Recognition of a bacterial thymidylate kinase by a minibinder

Thymidylate kinase phosphorylates thymidine monophosphate to supply a precursor for DNA synthesis. A bacterial form of the enzyme was the target for a 67-residue minibinder.

Target sequence: MREPAPPCPRGHGTYVKSRSGRLLAFEGLDGCGKTTQVERLAARLSAAGHDVLATREPTDGEWGRRIRARTLEGERAEPAEELRWFLEDRREHVAREIAPALEAGRVVLTDRYTLSTVAYQGARGIDWRTLLAEAEAEFPVPDLVVLLELEPATGMQRVRARGGPREAFEDRENLERVAEIFRAIAADYVARIPGSGSTDAVEVAIAACVDQRLGLPGFP

Starting binder sequence: SLEERVKRLLREQGFDPDDPRIELTIYLVPLNGKEYIVVKIRNKETGETQYVVFDEDGEPVSISEPR

Modelled complex:
């Protein structure tokens, strides 16, 4: 007989992780392979018999659509306003998808999550240590963050090869600050994996990491 | 032994597998009909980790620099 589901998270309290559900976040610069690796891990976990929810931030919800519309136009809001948009998107994401899936015992894989805000909004001058503390207080803490490390210049090249805007040159200094913040985060749930290897090499490294950290049956 | 093989491969890549500050964990991970050797290198004092991947023949296919 399964244990009862954990209590629902409170709005201003620390989240209690579900013992049956698992939350994995993929983080890193654009061009580091997060989307591909989320898809590959989801397929591998599903083949092993796990109930997987693959999702992403910004979401396709109201706030996520606003964020993506502004990104495509090349316009940046003031740092505090931008932060609020990402936080609202995440509140919606957690309430509608993540928390219910964790309560249901699912393995949730998210392409970007709290550390994206810490690094990207931190790079704009907001105190990233405060952002991290607030994120851990408000939102479910991941069981594992897979941080795919990639040099900013390499990430910019991969994005440009896909048709990224010329603004990528003008953003290098910002991306270096983002990468510095990712490197500075000392949370024990973060696993750092090189994003520069072949897709297969990165996949097998991630599979090993997930097995070590989570011990899921029939996996890797 | 697999452990001895992995230690030799690591030395060839500039790692010191006998460093008492590190912990090695070795995984054999199947993908597309091949078996990869994945080595997690953890610094016991800092908690920092690196992953090094070799193919079935022991050739490096994803390398972190030694730290």
């Amino acid at each position: 007989m399964r244990e009862p589901a954990p209590p629902c998270p409170r709005g201003h309290g620390t989240y209690v992780k579900s013992r049956s559900g698992r939350l994995l976040a993929f983080e890193g610069l654009d061009g580091c392979g997060k989307t591909t690796q989320v898809e590959r891990l989801a397929a591998r976990l599903s083949a092993a018999g796990h109930d997987v929810l693959a999702t992403r931030e910004p979401t396709d919800g109201e706030w996520g659509r606003r964020i993506r519309a502004r990104t495509l136009e090349g316009e940046r809001a003031e740092p505090a306003e931008e932060l609020r948009w990402f936080l609202e998107d995440r509140r919606e994401h957690v309430a509608r998808e993540i928390a219910p899936a964790l309560e249901a015992g699912r393995v949730v894989l998210t392409d970007r999550y709290t550390l994206s805000t810490v690094a990207y909004q931190g790079a704009r001058g907001i105190d990233w240590r405060t952002l991290l503390a607030e994120a851990e207080a408000e939102f479910p803490v991941p069981d594992l963050v897979v941080l795919l490390e990639l040099e900013p210049a390499t990430g910019m090249q991969r994005v440009r090869a896909r048709g990224g805007p010329r603004e990528a040159f003008e953003d290098r200094e910002n991306l270096e600050r983002v990468a510095e913040i990712f490197r500075a985060i000392a949370a024990d749930y973060v696993a750092r994996i090189p994003g520069s290897g072949s897709t297969d090499a990165v996949e097998v490294a991630i599979a090993a990491c997930v097995d070590q950290r989570l011990g899921l049956p029939g996996f890797p | 032994s697999l452990e001895e093989r992995v230690k030799r491969l690591l030395r060839e890549q500039g790692f010191d597998p006998d460093d008492p500050r590190i912990e090695l964990t070795i995984y054999l991970v199947p993908l597309n009909g091949k078996e990869y050797i994945v080595v997690k290198i953890r610094n016991k004092e800092t908690g920092e980790t690196q992953y090094v991947v070799f193919d079935e023949d022991g050739e490096p296919v994803s390398i972190s620099e030694p730290r």

The site centred on the target helix spanning Asp200 to Gln212, where the small nonpolar side chains of Val204, Ala205 and Ala208 lay between polar ends. Bordering it were the target's Arg192 to Pro194 strand, its helical residues Arg40 and Arg44, and its loop residue Pro220.

The starting binder faced this surface with four strands. The first carried Tyr27, Val29, Pro30 and Leu31, the second Tyr36 and Val38, the third Tyr51 and Val53, and the fourth Val61. All mutations were in the binder, and each mutant was compared with the baseline, meaning the best design up to that point. All structures and outcomes came from computation, and none was measured in the laboratory.

The double mutant p.Leu31Tyr with p.Val38Leu ranked far worse than the starting design. Binder Leu31 had rested against target Asp200, Glu203 and Val204, and binder Val38 against target Val204, Ala205 and Ala208. The larger side chains may have crowded the helix, but the mutant could not be placed reliably, and the two effects could not be separated.

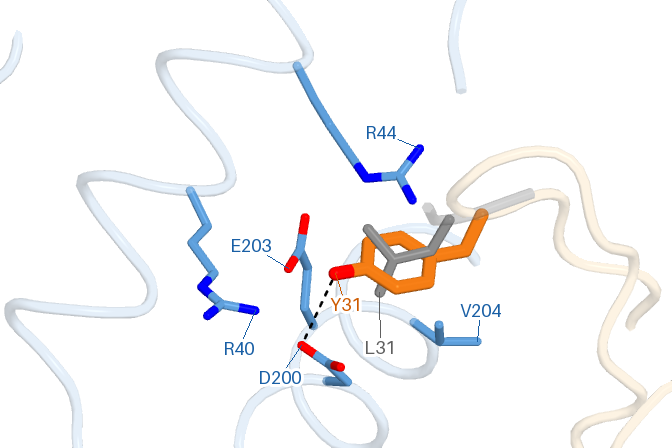
The p.Leu31Tyr mutation, with the old side chain in gray, the new one in orange, and target Arg40, Arg44, Asp200, Glu203 and Val204 in blue. Throughout, dashed lines are the polar contacts of just the one model drawn; the discussion ignores those that don't recur across predictions.

With p.Tyr36Gln, predicted affinity was much lower. The binder's second-strand tyrosine had covered target Val204, and no dependable binding geometry emerged without it. A flexible, polar amide was probably a poor substitute for a ring against this nonpolar side chain.

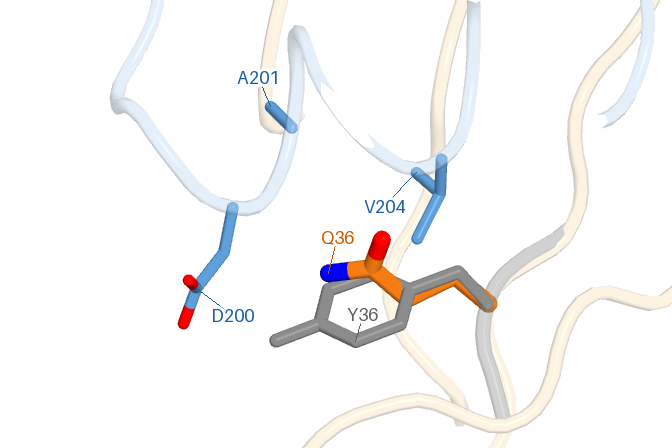
The p.Tyr36Gln mutant laid onto the baseline pose, near target Asp200, Ala201 and Val204.

Combining p.Val38Arg and p.Thr49Asp was predicted to destabilize the complex severely. Binder Val38 had faced target Val204, Ala205 and Ala208, whereas Thr49, on the binder's third strand, had only grazed target Arg192. Burying a long, charged arginine on that nonpolar patch was a plausible cause, although the model was too uncertain to show it and the aspartate may have contributed.

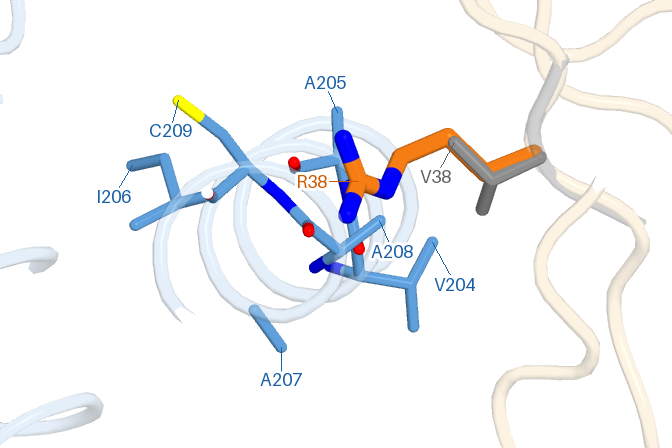
The p.Val38Arg mutation laid onto the baseline pose, beside target residues Val204 to Cys209.

The p.Tyr36Gly mutant ranked far below the baseline. Glycine removed the side chain that had met target Val204, and the binder's placement became uncertain. Together with the glutamine result, this suggested a need for the ring, though glycine could also have loosened the strand.

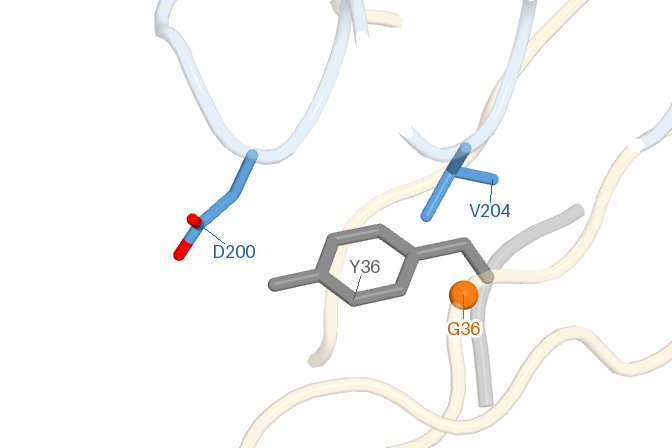
The p.Tyr36Gly mutation beside target Asp200 and Val204.

Predicted affinity was lower for p.Val29Phe with p.Val53Lys. Both binder valines, on the first and third strands, had touched target Val204. No trustworthy arrangement was found for the mutant, so a poorly fitting rigid ring and a charge beside a nonpolar surface both remained possible explanations.

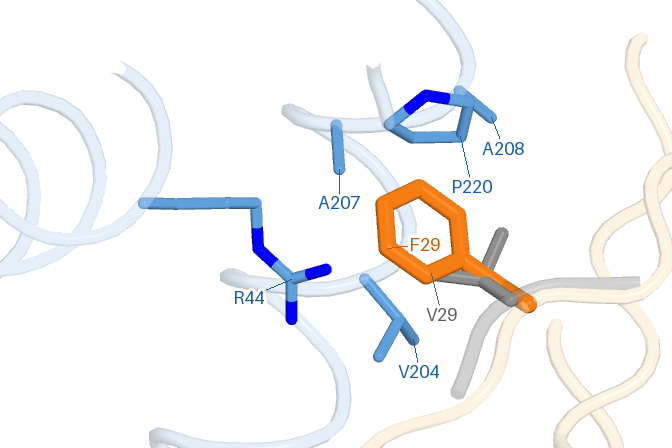
The p.Val29Phe mutation laid onto the baseline pose, with target Arg44, Val204, Ala207, Ala208 and Pro220.

With p.Tyr51Trp and p.Ser64Trp, the modelled interface improved greatly. On the binder's third strand, Tyr51 had contacted target Ile193 and Cys209; its replacement lay against target Ile193 and Pro194 and formed a hydrogen bond to the Arg192 backbone. On the fourth strand, binder Ser64 had scarcely reached target Pro194, whereas tryptophan covered target Pro194, Ala201, Val202 and Ala205 and made hydrogen bonds with Ser196, including its backbone. Binder Val29 also gained contact with target Ala208. Indole, a broad ring with a hydrogen-bond donor, appeared to suit the junction of the target's strand and helix. Both mutations entered the baseline.

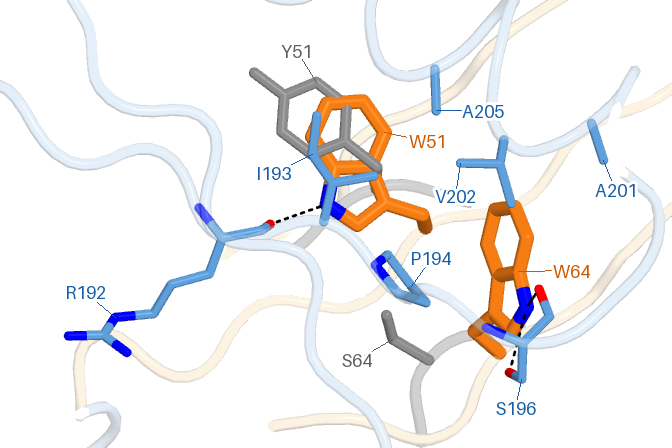
The p.Tyr51Trp and p.Ser64Trp mutations with target Arg192, Ile193, Pro194, Ser196, Ala201, Val202 and Ala205.

The reversion p.Trp64Ser ranked worse than this new baseline. Serine still met target Pro194 but gave up Ala201, Val202, Ala205 and the bonds to Ser196, while binder Val53 lost contact with target Val204. This isolated a contribution from binder Trp64, probably through its reach from strand to helix, and the tryptophan was retained.

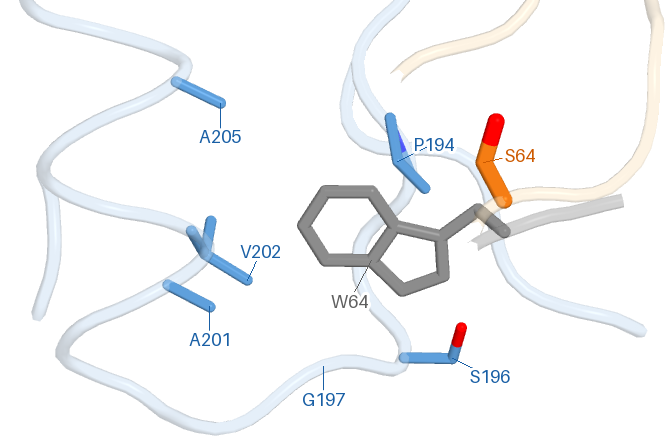
The p.Trp64Ser mutation near target Pro194, Ser196, Gly197, Ala201, Val202 and Ala205.

The mutation p.Val29Met was predicted to stabilize the complex substantially. Methionine kept the first-strand valine's contacts with target Val204 and Ala208 and extended to Ala207 and Pro220. Nearby, binder Tyr27 gained contact with target Asp211 and Pro220, including a hydrogen bond to the aspartate. In exchange, the backbone of binder Pro30 lost its hydrogen bond to target Arg44, and binder Trp51 and Val53 left target Ile193 and Val204, respectively. A long, flexible nonpolar chain could apparently follow this surface beyond the reach of valine. The mutant became the baseline.

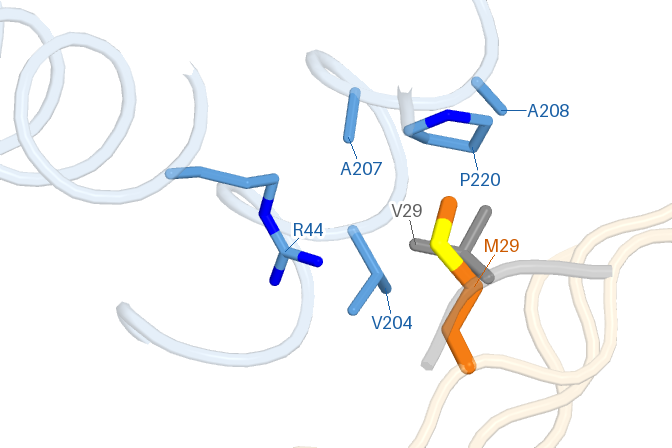
The p.Val29Met mutation with target Arg44, Val204, Ala207, Ala208 and Pro220.

The pair p.Ile26Arg and p.Asn32Ile ranked far worse. Asn32, in a binder loop, had formed a hydrogen bond to target Asp200, which an isoleucine side chain cannot do. Binder Ile26 had made no persistent target contact, though replacing it might have disturbed the first strand. Without a reliable model of the complex, neither cause could be singled out.

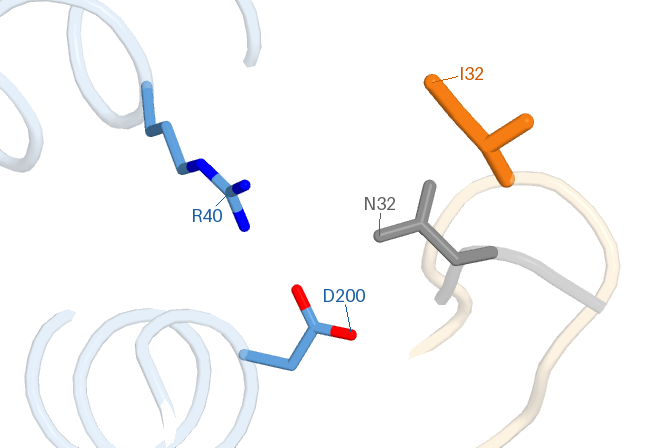
The p.Asn32Ile mutation beside target Arg40 and Asp200.

For p.Glu23Met with p.Ile26Thr, predicted affinity was much lower. Neither first-strand position engaged the target consistently before or after, so direct contacts did not explain the result. Elsewhere, binder Tyr27 lost its hydrogen bonds to target Asp211 and Gln212, while binder Trp51 and Val61 picked up target Ile193 and Ala201, respectively. An indirect effect on the strand carrying the tyrosine was possible.

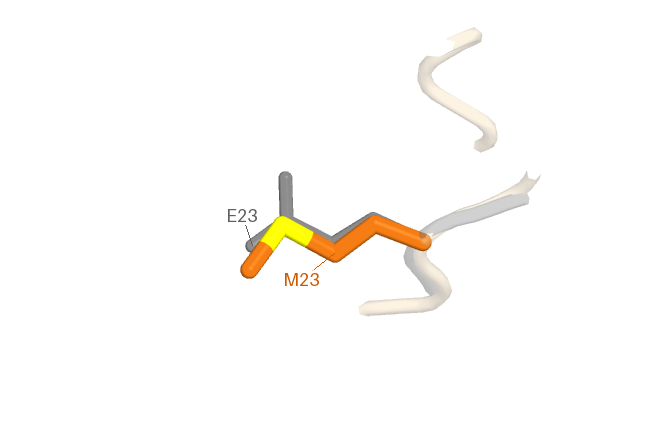
The p.Glu23Met mutation, with the baseline binder laid onto the mutant pose and no target residue near enough to draw.

The modelled interface deteriorated sharply with p.Asn32Tyr. The binder's loop asparagine had bonded to target Asp200, whereas tyrosine merely brushed target Arg40, Asp200 and Glu203. Hydrogen bonds from binder Tyr27 to target Asp211 and from binder Lys40 to target Gln212 also disappeared. A compact donor at one end of the helix may therefore have helped to seat the binder along its length.

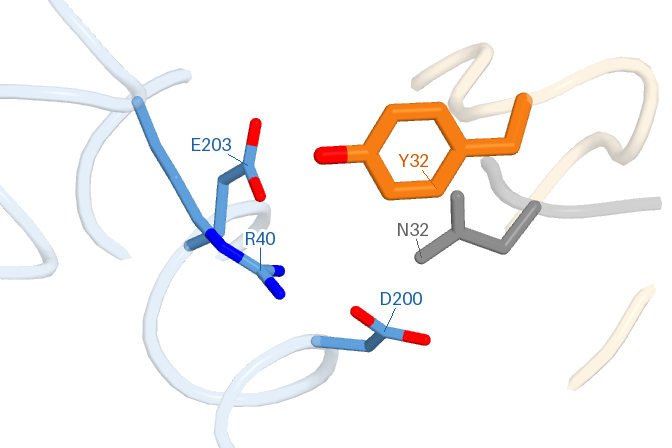
The p.Asn32Tyr mutation near target Arg40, Asp200 and Glu203.

Together, p.Tyr27His and p.Tyr36Val were predicted to destabilize the complex strongly. Binder Tyr27 had contacted target Ala208, Asp211, Gln212 and Pro220, bonding to both polar residues; histidine retained only Ala208. Binder Tyr36 had spanned target Asp200 and Val204; valine retained only Val204. The binder shifted, restoring the bond from its Pro30 backbone to target Arg44 but parting its Lys40 from target Gln212. Both replacements seemed too short, although their shares of the loss were unresolved.

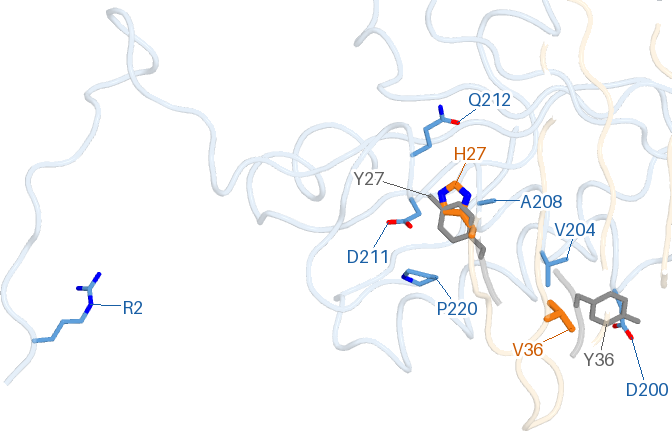
The p.Tyr27His and p.Tyr36Val mutations with target Asp200, Val204, Ala208, Asp211, Gln212 and Pro220.

The single mutant p.Lys40Thr ranked far worse than the baseline. At this position on the binder's second strand, both lysine and threonine touched target Gln212 and formed a hydrogen bond to it. Binder Tyr27 no longer lay snugly against that glutamine, but so small a change did not readily account for so large an effect.

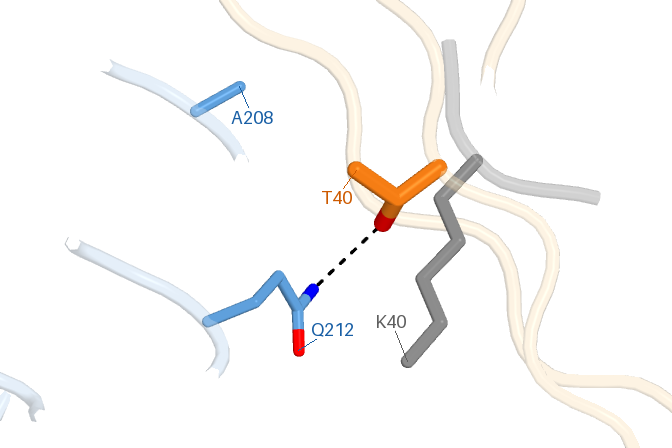
The p.Lys40Thr mutation beside target Ala208 and Gln212.

Predicted affinity fell steeply for p.Tyr27Gly with p.Lys40Phe. Glycine kept none of the tyrosine's contacts with target Ala208, Asp211, Gln212 and Pro220. Phenylalanine lay against target Ala208 and Gln212 but lacked the lysine's hydrogen bond. The binder moved, and its Val38 lost target Val204, among other rearrangements. An added nonpolar ring apparently could not make up for the combined losses at this polar end of the helix.

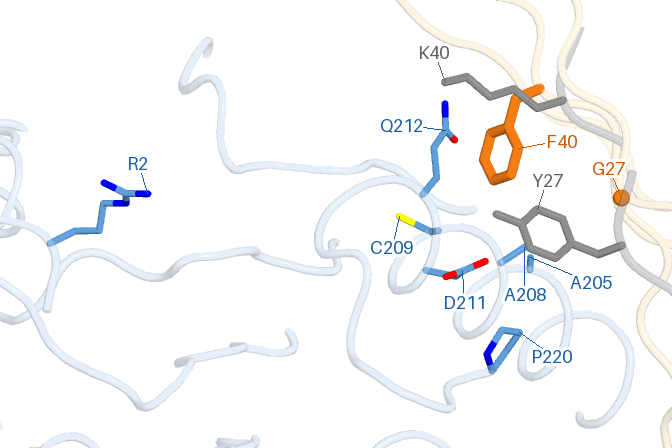
The p.Tyr27Gly and p.Lys40Phe mutations with target Ala205, Ala208, Cys209, Asp211, Gln212 and Pro220.

With p.Thr25Asn and p.Leu31Arg, the modelled interface deteriorated greatly. The first mutation removed only a glancing contact with target Gln212. Binder Arg31 preserved the leucine's contacts with target Asp200, Glu203 and Val204 and added a salt bridge to Glu203, but it also approached the target's Arg40 and Arg44. Binder Tyr27 meanwhile lost target Asp211 and Pro220. Repulsion between like charges may have outweighed the salt bridge, although the arginine was not tested alone.

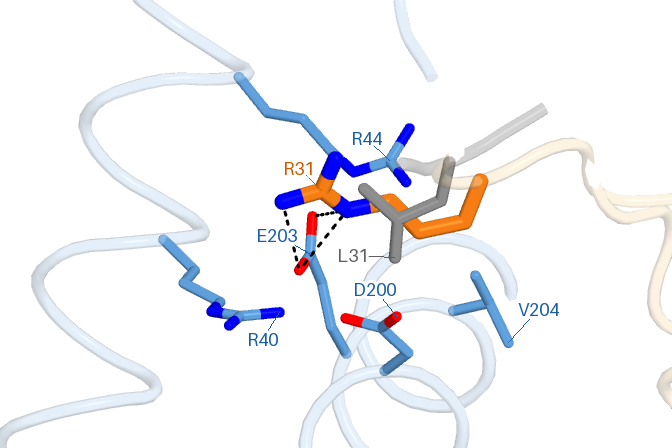
The p.Leu31Arg mutation with target Arg40, Arg44, Asp200, Glu203 and Val204.

On its own, p.Val38Leu ranked far worse. The binder's valine had sat against target Val204 and Ala208, and with leucine no credible docking emerged, as in the earlier double mutant containing it. Nonpolar character was thus insufficient. Since arginine had also appeared in a poorly ranked mutant, the space between sheet and helix probably suited only a short side chain.

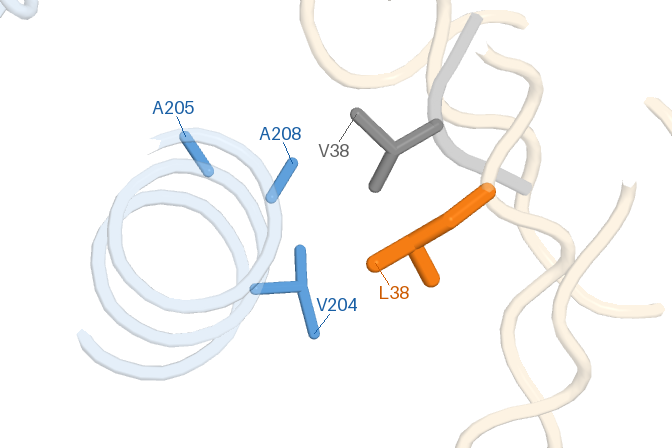
The p.Val38Leu mutation near target Val204, Ala205 and Ala208.

The best design overall carried p.Val29Met, p.Tyr51Trp and p.Ser64Trp. It ranked far better than the starting binder, and its interface was predicted with confidence. The tryptophans' contacts had changed since their introduction: binder Trp51 now lay against target Ala208, Cys209 and Gln212, while binder Trp64 covered target Ile193, Pro194 and Ala205 and formed a hydrogen bond to the Arg192 backbone.

Final binder sequence: SLEERVKRLLREQGFDPDDPRIELTIYLMPLNGKEYIVVKIRNKETGETQWVVFDEDGEPVSIWEPR

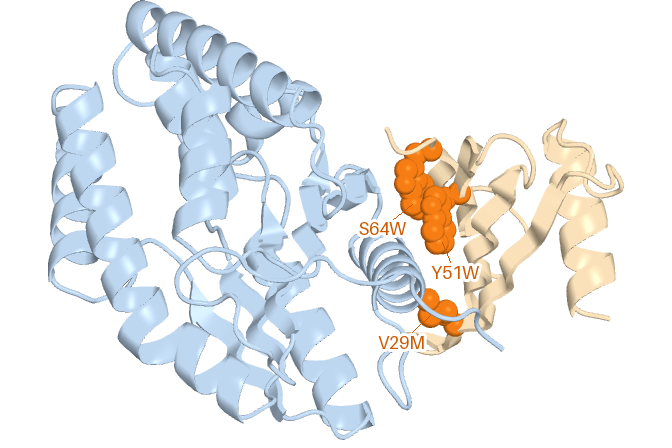
The whole final complex, with the target in pale blue, the binder in pale orange, and side chains that differ from the start as orange spheres.

The predictions favored a binder that fitted closely over the nonpolar middle of the target helix, around Val204 and Ala208. That fit came from a compact valine at binder position 38, a flexible methionine at 29, leucine at 31 and an aromatic ring at 36. Tryptophans at binder positions 51 and 64 broadened the coverage, with separate evidence only for 64. At the helix ends, the models favored hydrogen-bond donors: binder Asn32 for target Asp200, binder Tyr27 for target Asp211 and Gln212, and binder Lys40 for target Gln212.

The predictions disfavored enlarging binder position 38, removing the ring at 36, putting a bulky ring at 32, and replacing the lysine at 40 with threonine. Less directly, the double mutants argued against shortening binder Tyr27, placing charges over the nonpolar patch or a positive charge near target Arg40 and Arg44, and treating positions without target contacts, such as binder Ile26, as free to change.